# Reading the interface between a minibinder and HPr

The starting design is a helical minibinder of 92 residues that rests its third, fourth and fifth helices against an HPr family phosphocarrier protein from the Bacteroidota/Chlorobiota group.

Target sequence: MIEKMVTVGLVAGLHARPSAALVREASKFDSELTLELYGFEVNGKSILGIMTLAAVEGAEIKLICEGTDEQAMMDHLVDQFERNFYLEEA

Starting design: MTLEELLEIAKEKGLSVEELGEVIKENVTVSEAIEILEEIEKKMSDDELAEILEKVYPKFEKYLAKPKTYKEMREANIRLQIAAILVYLAAQ

In silico complex, binder last:
Amino acid sequence: MIEKMVTVGLVAGLHARPSAALVREASKFDSELTLELYGFEVNGKSILGIMTLAAVEGAEIKLICEGTDEQAMMDHLVDQFERNFYLEEA
Amino acid sequence: MTLEELLEIAKEKGLSVEELGEVIKENVTVSEAIEILEEIEKKMSDDELAEILEKVYPKFEKYLAKPKTYKEMREANIRLQIAAILVYLAAQ
């Protein structure tokens, strides 16, 4: 199990489109993904779960990856957060 | 209240997202609301949900701007998600 903090760079926060992108990218890996914000944990492979965090711009989210490919998933997701999920309309 | 009952109310009364959100607030616990969200996600793809929420969520962002605490904001956001999805579906 590994943990790392990431920051929401999107002005509108983790709204529907980036949440869907996060699930899509996380679902490429076998490891479990948990997001934590202010003590609430959600399944990182659930779009509606992620949306329940109500993470706004600047929110610092803890990514928790646990599984055989946990490091690869973490590296990939950190890149996704740094690049605002490569959304074209950003 | 159940997912089906909420959808039926939205259809029958033509409720706005704000109005359905109040029905949910008064009749559904946070635990039950999370279960309803999980039920919705089993029935609809992530792409369908993202499309619906993108269309309706910005109209209701000010609904979230009022909470006093993060817990209140999170709970309001949970209700908003259900209300937005069901109002959209009721209008189809």

The binder's Leu37, Ile40, Leu49 and Ile85 gather around the target's Leu48. Binder helix 5 also runs past target Met51, Thr52 and Phe40, while helix 4 forms salt bridges with target Arg17 and Arg24. Every structure and effect on binding described here is computed, not measured.

## 1. What does methionine in place of Ile40 do?

Predicted binding stays about the same. Ile40, on binder helix 3, rests against target Leu48, whereas methionine only grazes it. That contact can apparently loosen at little cost.

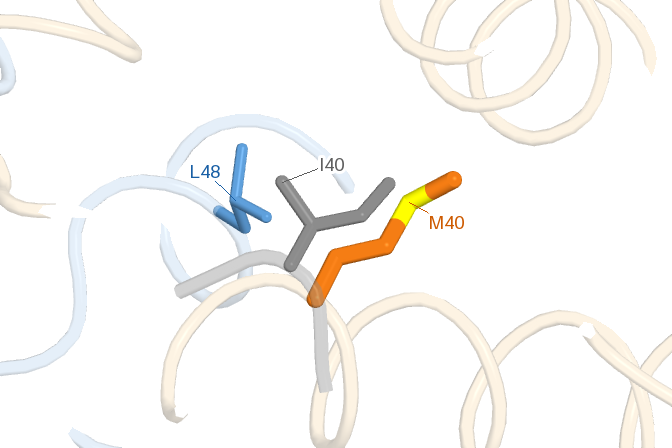
Methionine (orange) in place of Ile40 (gray), with target Leu48 (blue). Here and below, any dashes link polar atoms that lie close in one sampled model; some don't hold up in repeat predictions, and the text doesn't count them.

## 2. How does arginine in place of Leu89 fare?

It ties in silico with the incumbent, the best design so far. Neither side chain keeps a lasting contact with the target from this spot on helix 5, and leucine stays.

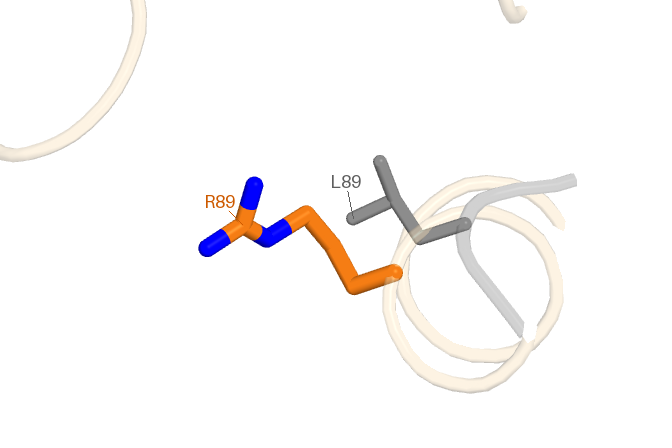
Arginine in place of Leu89, with no target residue near enough to show.

## 3. What about phenylalanine in place of the binder's Leu37?

The change is predicted to impair binding. The ring keeps leucine's contact with target Leu48 and adds Thr52, but the binder's Glu41 stops packing against target Ser46. The extra bulk may nudge helix 3 out of position.

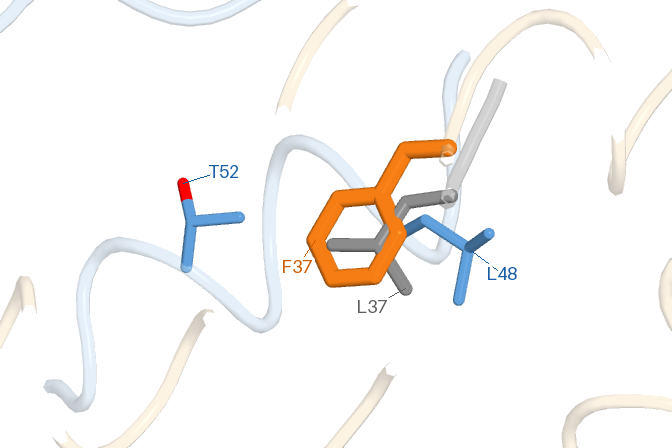
Phenylalanine in place of binder Leu37, with target Leu48 and Thr52.

## 4. Does tyrosine in place of Ala50 matter?

It makes little difference in silico, and alanine stays. From helix 4, alanine just brushes target Ala16, Ala20 and Ile47, while tyrosine lies against Arg17 and Ala20. More contact does not automatically make a better design.

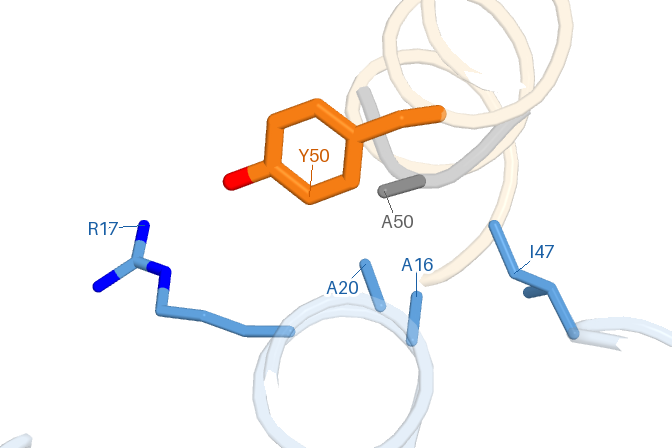
Tyrosine in place of Ala50, with target Ala16, Arg17, Ala20 and Ile47.

## 5. What happens with methionine in place of Gln81?

This is predicted to improve binding greatly, and the variant becomes the incumbent. Glutamine, on helix 5, touches only target Met51, whereas methionine reaches Leu48 and Thr52 too. A flexible, nonpolar chain probably suits this largely hydrophobic patch better than an amide, which is costly to bury without hydrogen bonds.

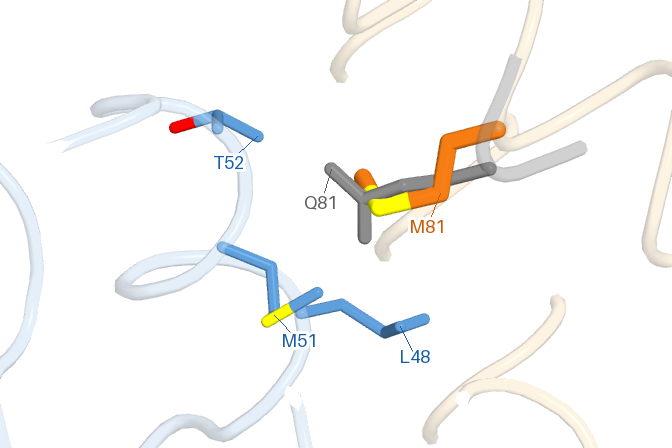
Methionine in place of Gln81, with target Leu48, Met51 and Thr52.

## 6. How does tryptophan in place of Arg74 compare?

It underperforms in silico by a wide margin. Like arginine, tryptophan meets target Phe40 from helix 5, and it adds packing and a hydrogen bond with Thr52. The binder's Asn77 gains a bond to that threonine's backbone but loses touch with target Ala54. The additions seem unable to replace what arginine supplies.

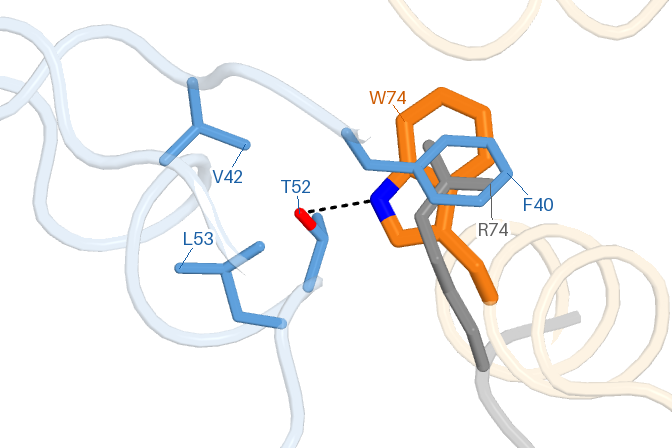
Tryptophan in place of Arg74, with target Phe40, Val42, Thr52 and Leu53.

## 7. What comes of arginine in place of Met73?

The variant outperforms the incumbent in silico and replaces it. Methionine hardly reaches target Ala54, but arginine hydrogen bonds to that loop residue's backbone, plausibly anchoring helix 5. Meanwhile, the binder's Glu54 trades its salt bridge with target Arg17 for a bond to that residue's backbone.

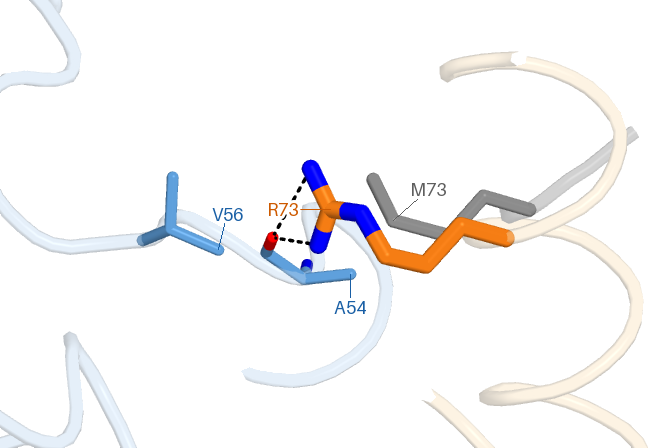
Arginine in place of Met73, with target Ala54 and Val56.

## 8. What does alanine in place of the binder's Leu53 do?

Computed binding is essentially unchanged, so leucine remains on helix 4. Alanine keeps the contact with target Met51 and adds Ala16. Elsewhere, some packing on target Ile47 and Leu48 disappears and binder Glu54 returns to its salt bridge, so the shifts may cancel.

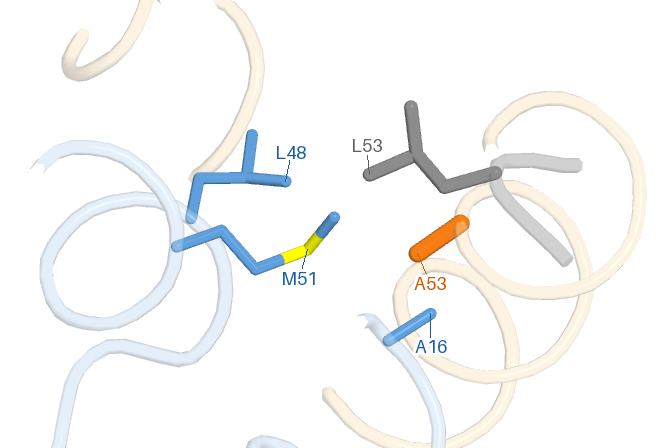
Alanine in place of binder Leu53, with target Ala16, Leu48 and Met51.

## 9. How does leucine in place of Arg74 fare?

Leucine is predicted to impair binding severely. It retains the contact with target Phe40 and adds Thr52, while the binder's Lys71 also settles against Phe40. These contacts do not explain the loss, though removing arginine's charge might.

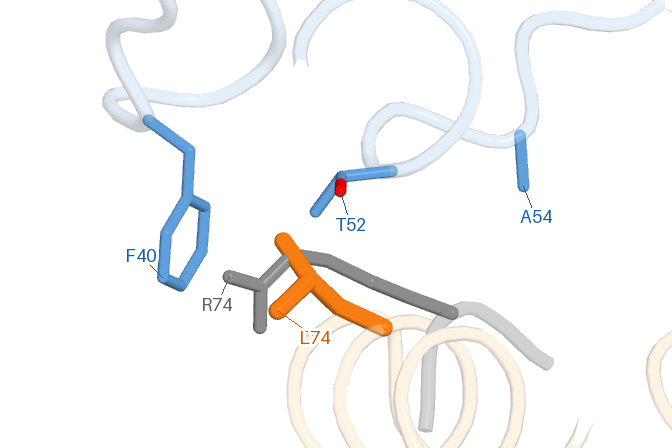
Leucine in place of Arg74, with target Phe40, Thr52 and Ala54.

## 10. What about asparagine in place of Glu41?

In silico, it underperforms the incumbent. Both residues hydrogen bond to target Ser46 from helix 3, but asparagine loses the bond to the target's Ile47 backbone, which binder Asp46 takes up. The binder's Met81 and Ile85 also lose contact with target Leu48. Glutamate's reach and charge may help seat the whole cluster.

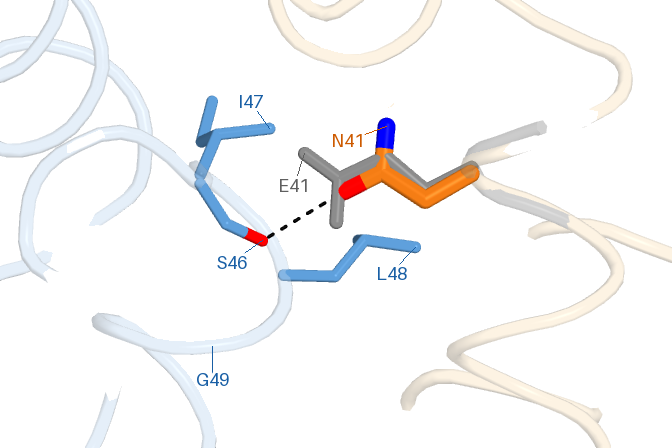
Asparagine in place of Glu41, with target Ser46, Ile47, Leu48 and Gly49.

## 11. What happens with arginine in place of Tyr57?

The change is predicted to improve binding and is carried forward. Arginine, on helix 4, leans on target His15 as tyrosine does, and the binder's Glu54 now packs there too. The benefit may therefore come through a better placed neighbor.

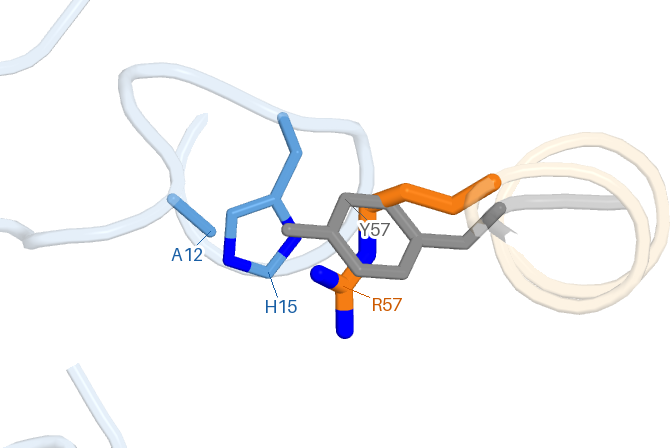
Arginine in place of Tyr57, with target Ala12 and His15.

## 12. How does phenylalanine in place of Arg74 compare?

This variant heavily underperforms in silico. The ring keeps arginine's contact with target Phe40 and extends to target Thr52 and Leu53. Pairing two aromatic rings looks attractive, yet added nonpolar contact again seems a poor substitute for arginine.

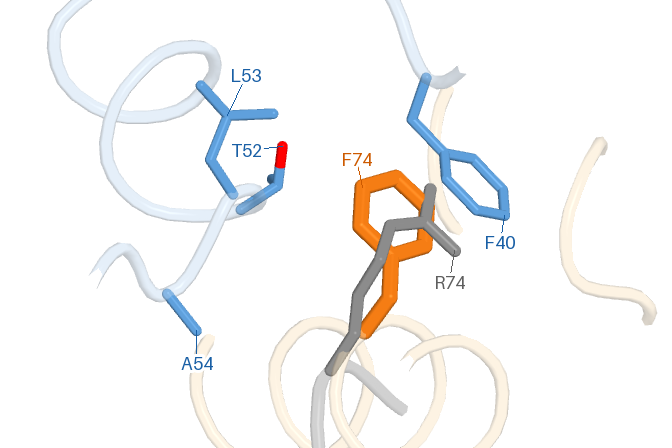
Phenylalanine in place of Arg74, with target Phe40, Thr52, Leu53 and Ala54.

## 13. Does glutamine in place of Val56 matter?

Predicted binding holds level, and the incumbent stands. Neither residue steadily engages the target from helix 4. The binder's adjacent Arg57 gains a hydrogen bond to target His15, with no evident benefit.

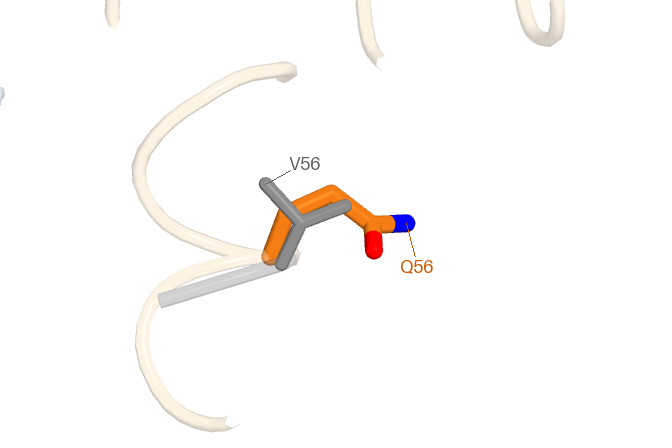
Glutamine in place of Val56, with no target residue near enough to show.

## 14. What comes of valine in place of Ile40?

The two perform about equally in silico, so isoleucine stays. Valine is one carbon smaller but still reaches target Leu48. Together with round 1, this suggests a position tolerant of different nonpolar shapes.

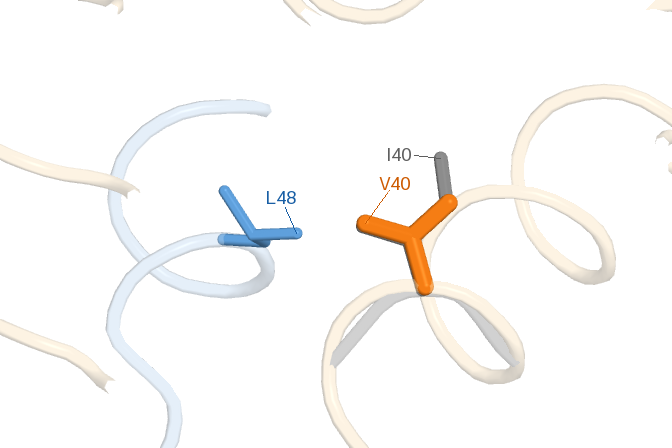
Valine in place of Ile40, with target Leu48.

## 15. What does methionine in place of Tyr70 do?

It is predicted to impair binding. Tyrosine, on helix 5, spans the target's Leu37, Tyr38 and Phe40 and hydrogen bonds to the backbone of target Leu53. Methionine keeps only the Tyr38 contact, presumably because it has neither the broad ring nor the hydroxyl.

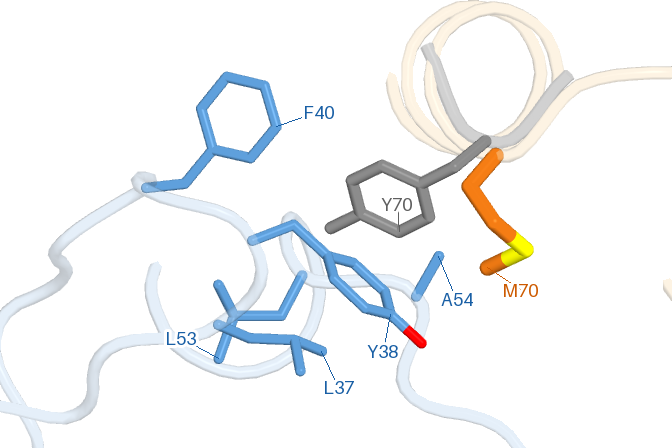
Methionine in place of Tyr70, with target Leu37, Tyr38, Phe40, Leu53 and Ala54.

## 16. How does leucine in place of Glu54 fare?

The incumbent outperforms it in silico. Glutamate, on helix 4, hydrogen bonds to target His15 and to the backbone of Ala16 and Arg17. Leucine still touches the latter two, but its side chain cannot form those bonds. A new salt bridge between binder Arg57 and target Glu89 apparently fails to compensate.

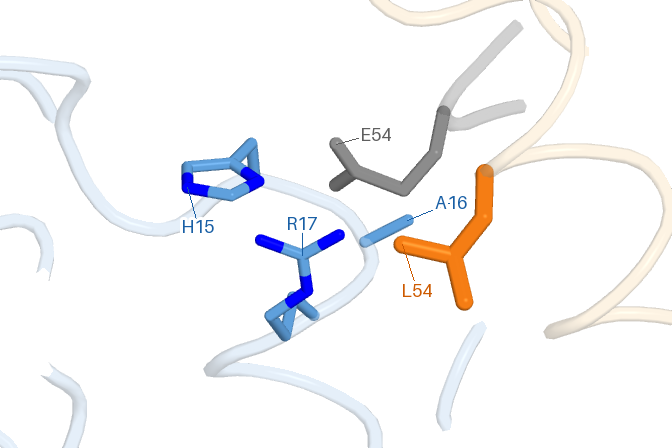
Leucine in place of Glu54, with target His15, Ala16 and Arg17.

## 17. What about threonine in place of Arg74?

Threonine is predicted to impair binding sharply. It touches target Phe40 just as arginine does, so the contacts offer no explanation. Since large, small, polar and nonpolar replacements all fare poorly, arginine's charge or long, flexible reach may be what counts.

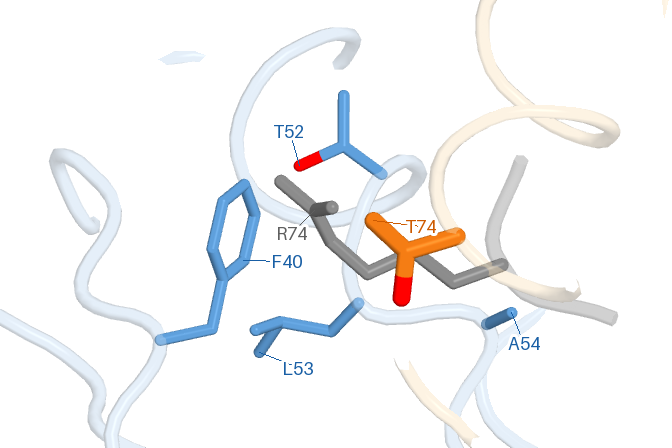
Threonine in place of Arg74, with target Phe40, Thr52, Leu53 and Ala54.

## 18. What happens with leucine in place of Met81?

Leucine underperforms in silico. It keeps target Met51 but gives up Leu48 and Thr52, leaving the same narrow footprint as the original glutamine. Hydrophobicity alone seems insufficient without methionine's unbranched reach.

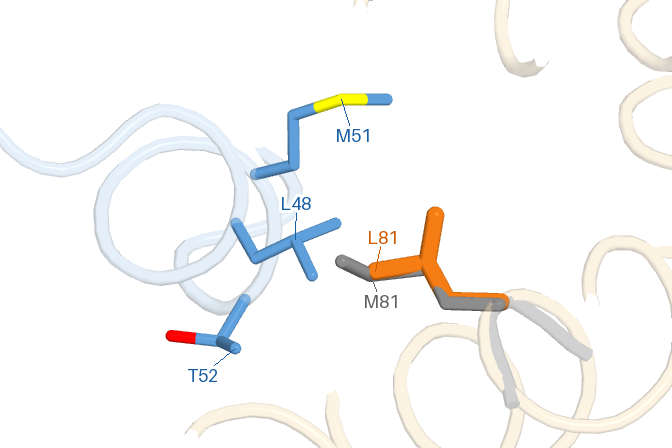
Leucine in place of Met81, with target Leu48, Met51 and Thr52.

## What this target wants from a binder

The best design carries methionine in place of Gln81, arginine in place of Met73 and arginine in place of Tyr57. It far outperforms the starting design in silico, and its interface is predicted with confidence.

Final design: MTLEELLEIAKEKGLSVEELGEVIKENVTVSEAIEILEEIEKKMSDDELAEILEKVRPKFEKYLAKPKTYKERREANIRLMIAAILVYLAAQ

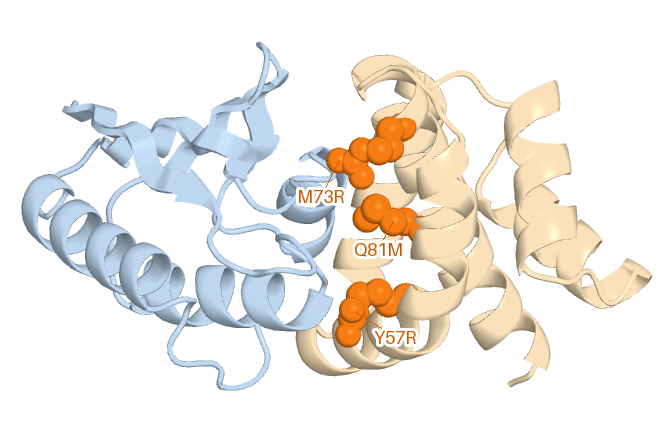
The final complex, with the target in pale blue, the binder in pale orange and the changed side chains as orange spheres.

The predictions favor nonpolar cover over the target's Leu48, Met51 and Thr52, with a flexible methionine at binder position 81 spanning all three. Nearby, binder position 40 accepts isoleucine, valine or methionine, while position 37 prefers leucine to the bulkier phenylalanine.

Around that core, they favor polar side chains that reach the target's backbone: glutamate at binder positions 41 and 54, tyrosine at 70 and arginine at 73. Arginine is also preferred at 57, beside target His15, and especially at 74, against target Phe40.

The changes to avoid, by these predictions, are replacing the binder's Arg74, narrowing the footprint at position 81 and removing the side chains that bond to the target's backbone, even when new contacts appear in exchange.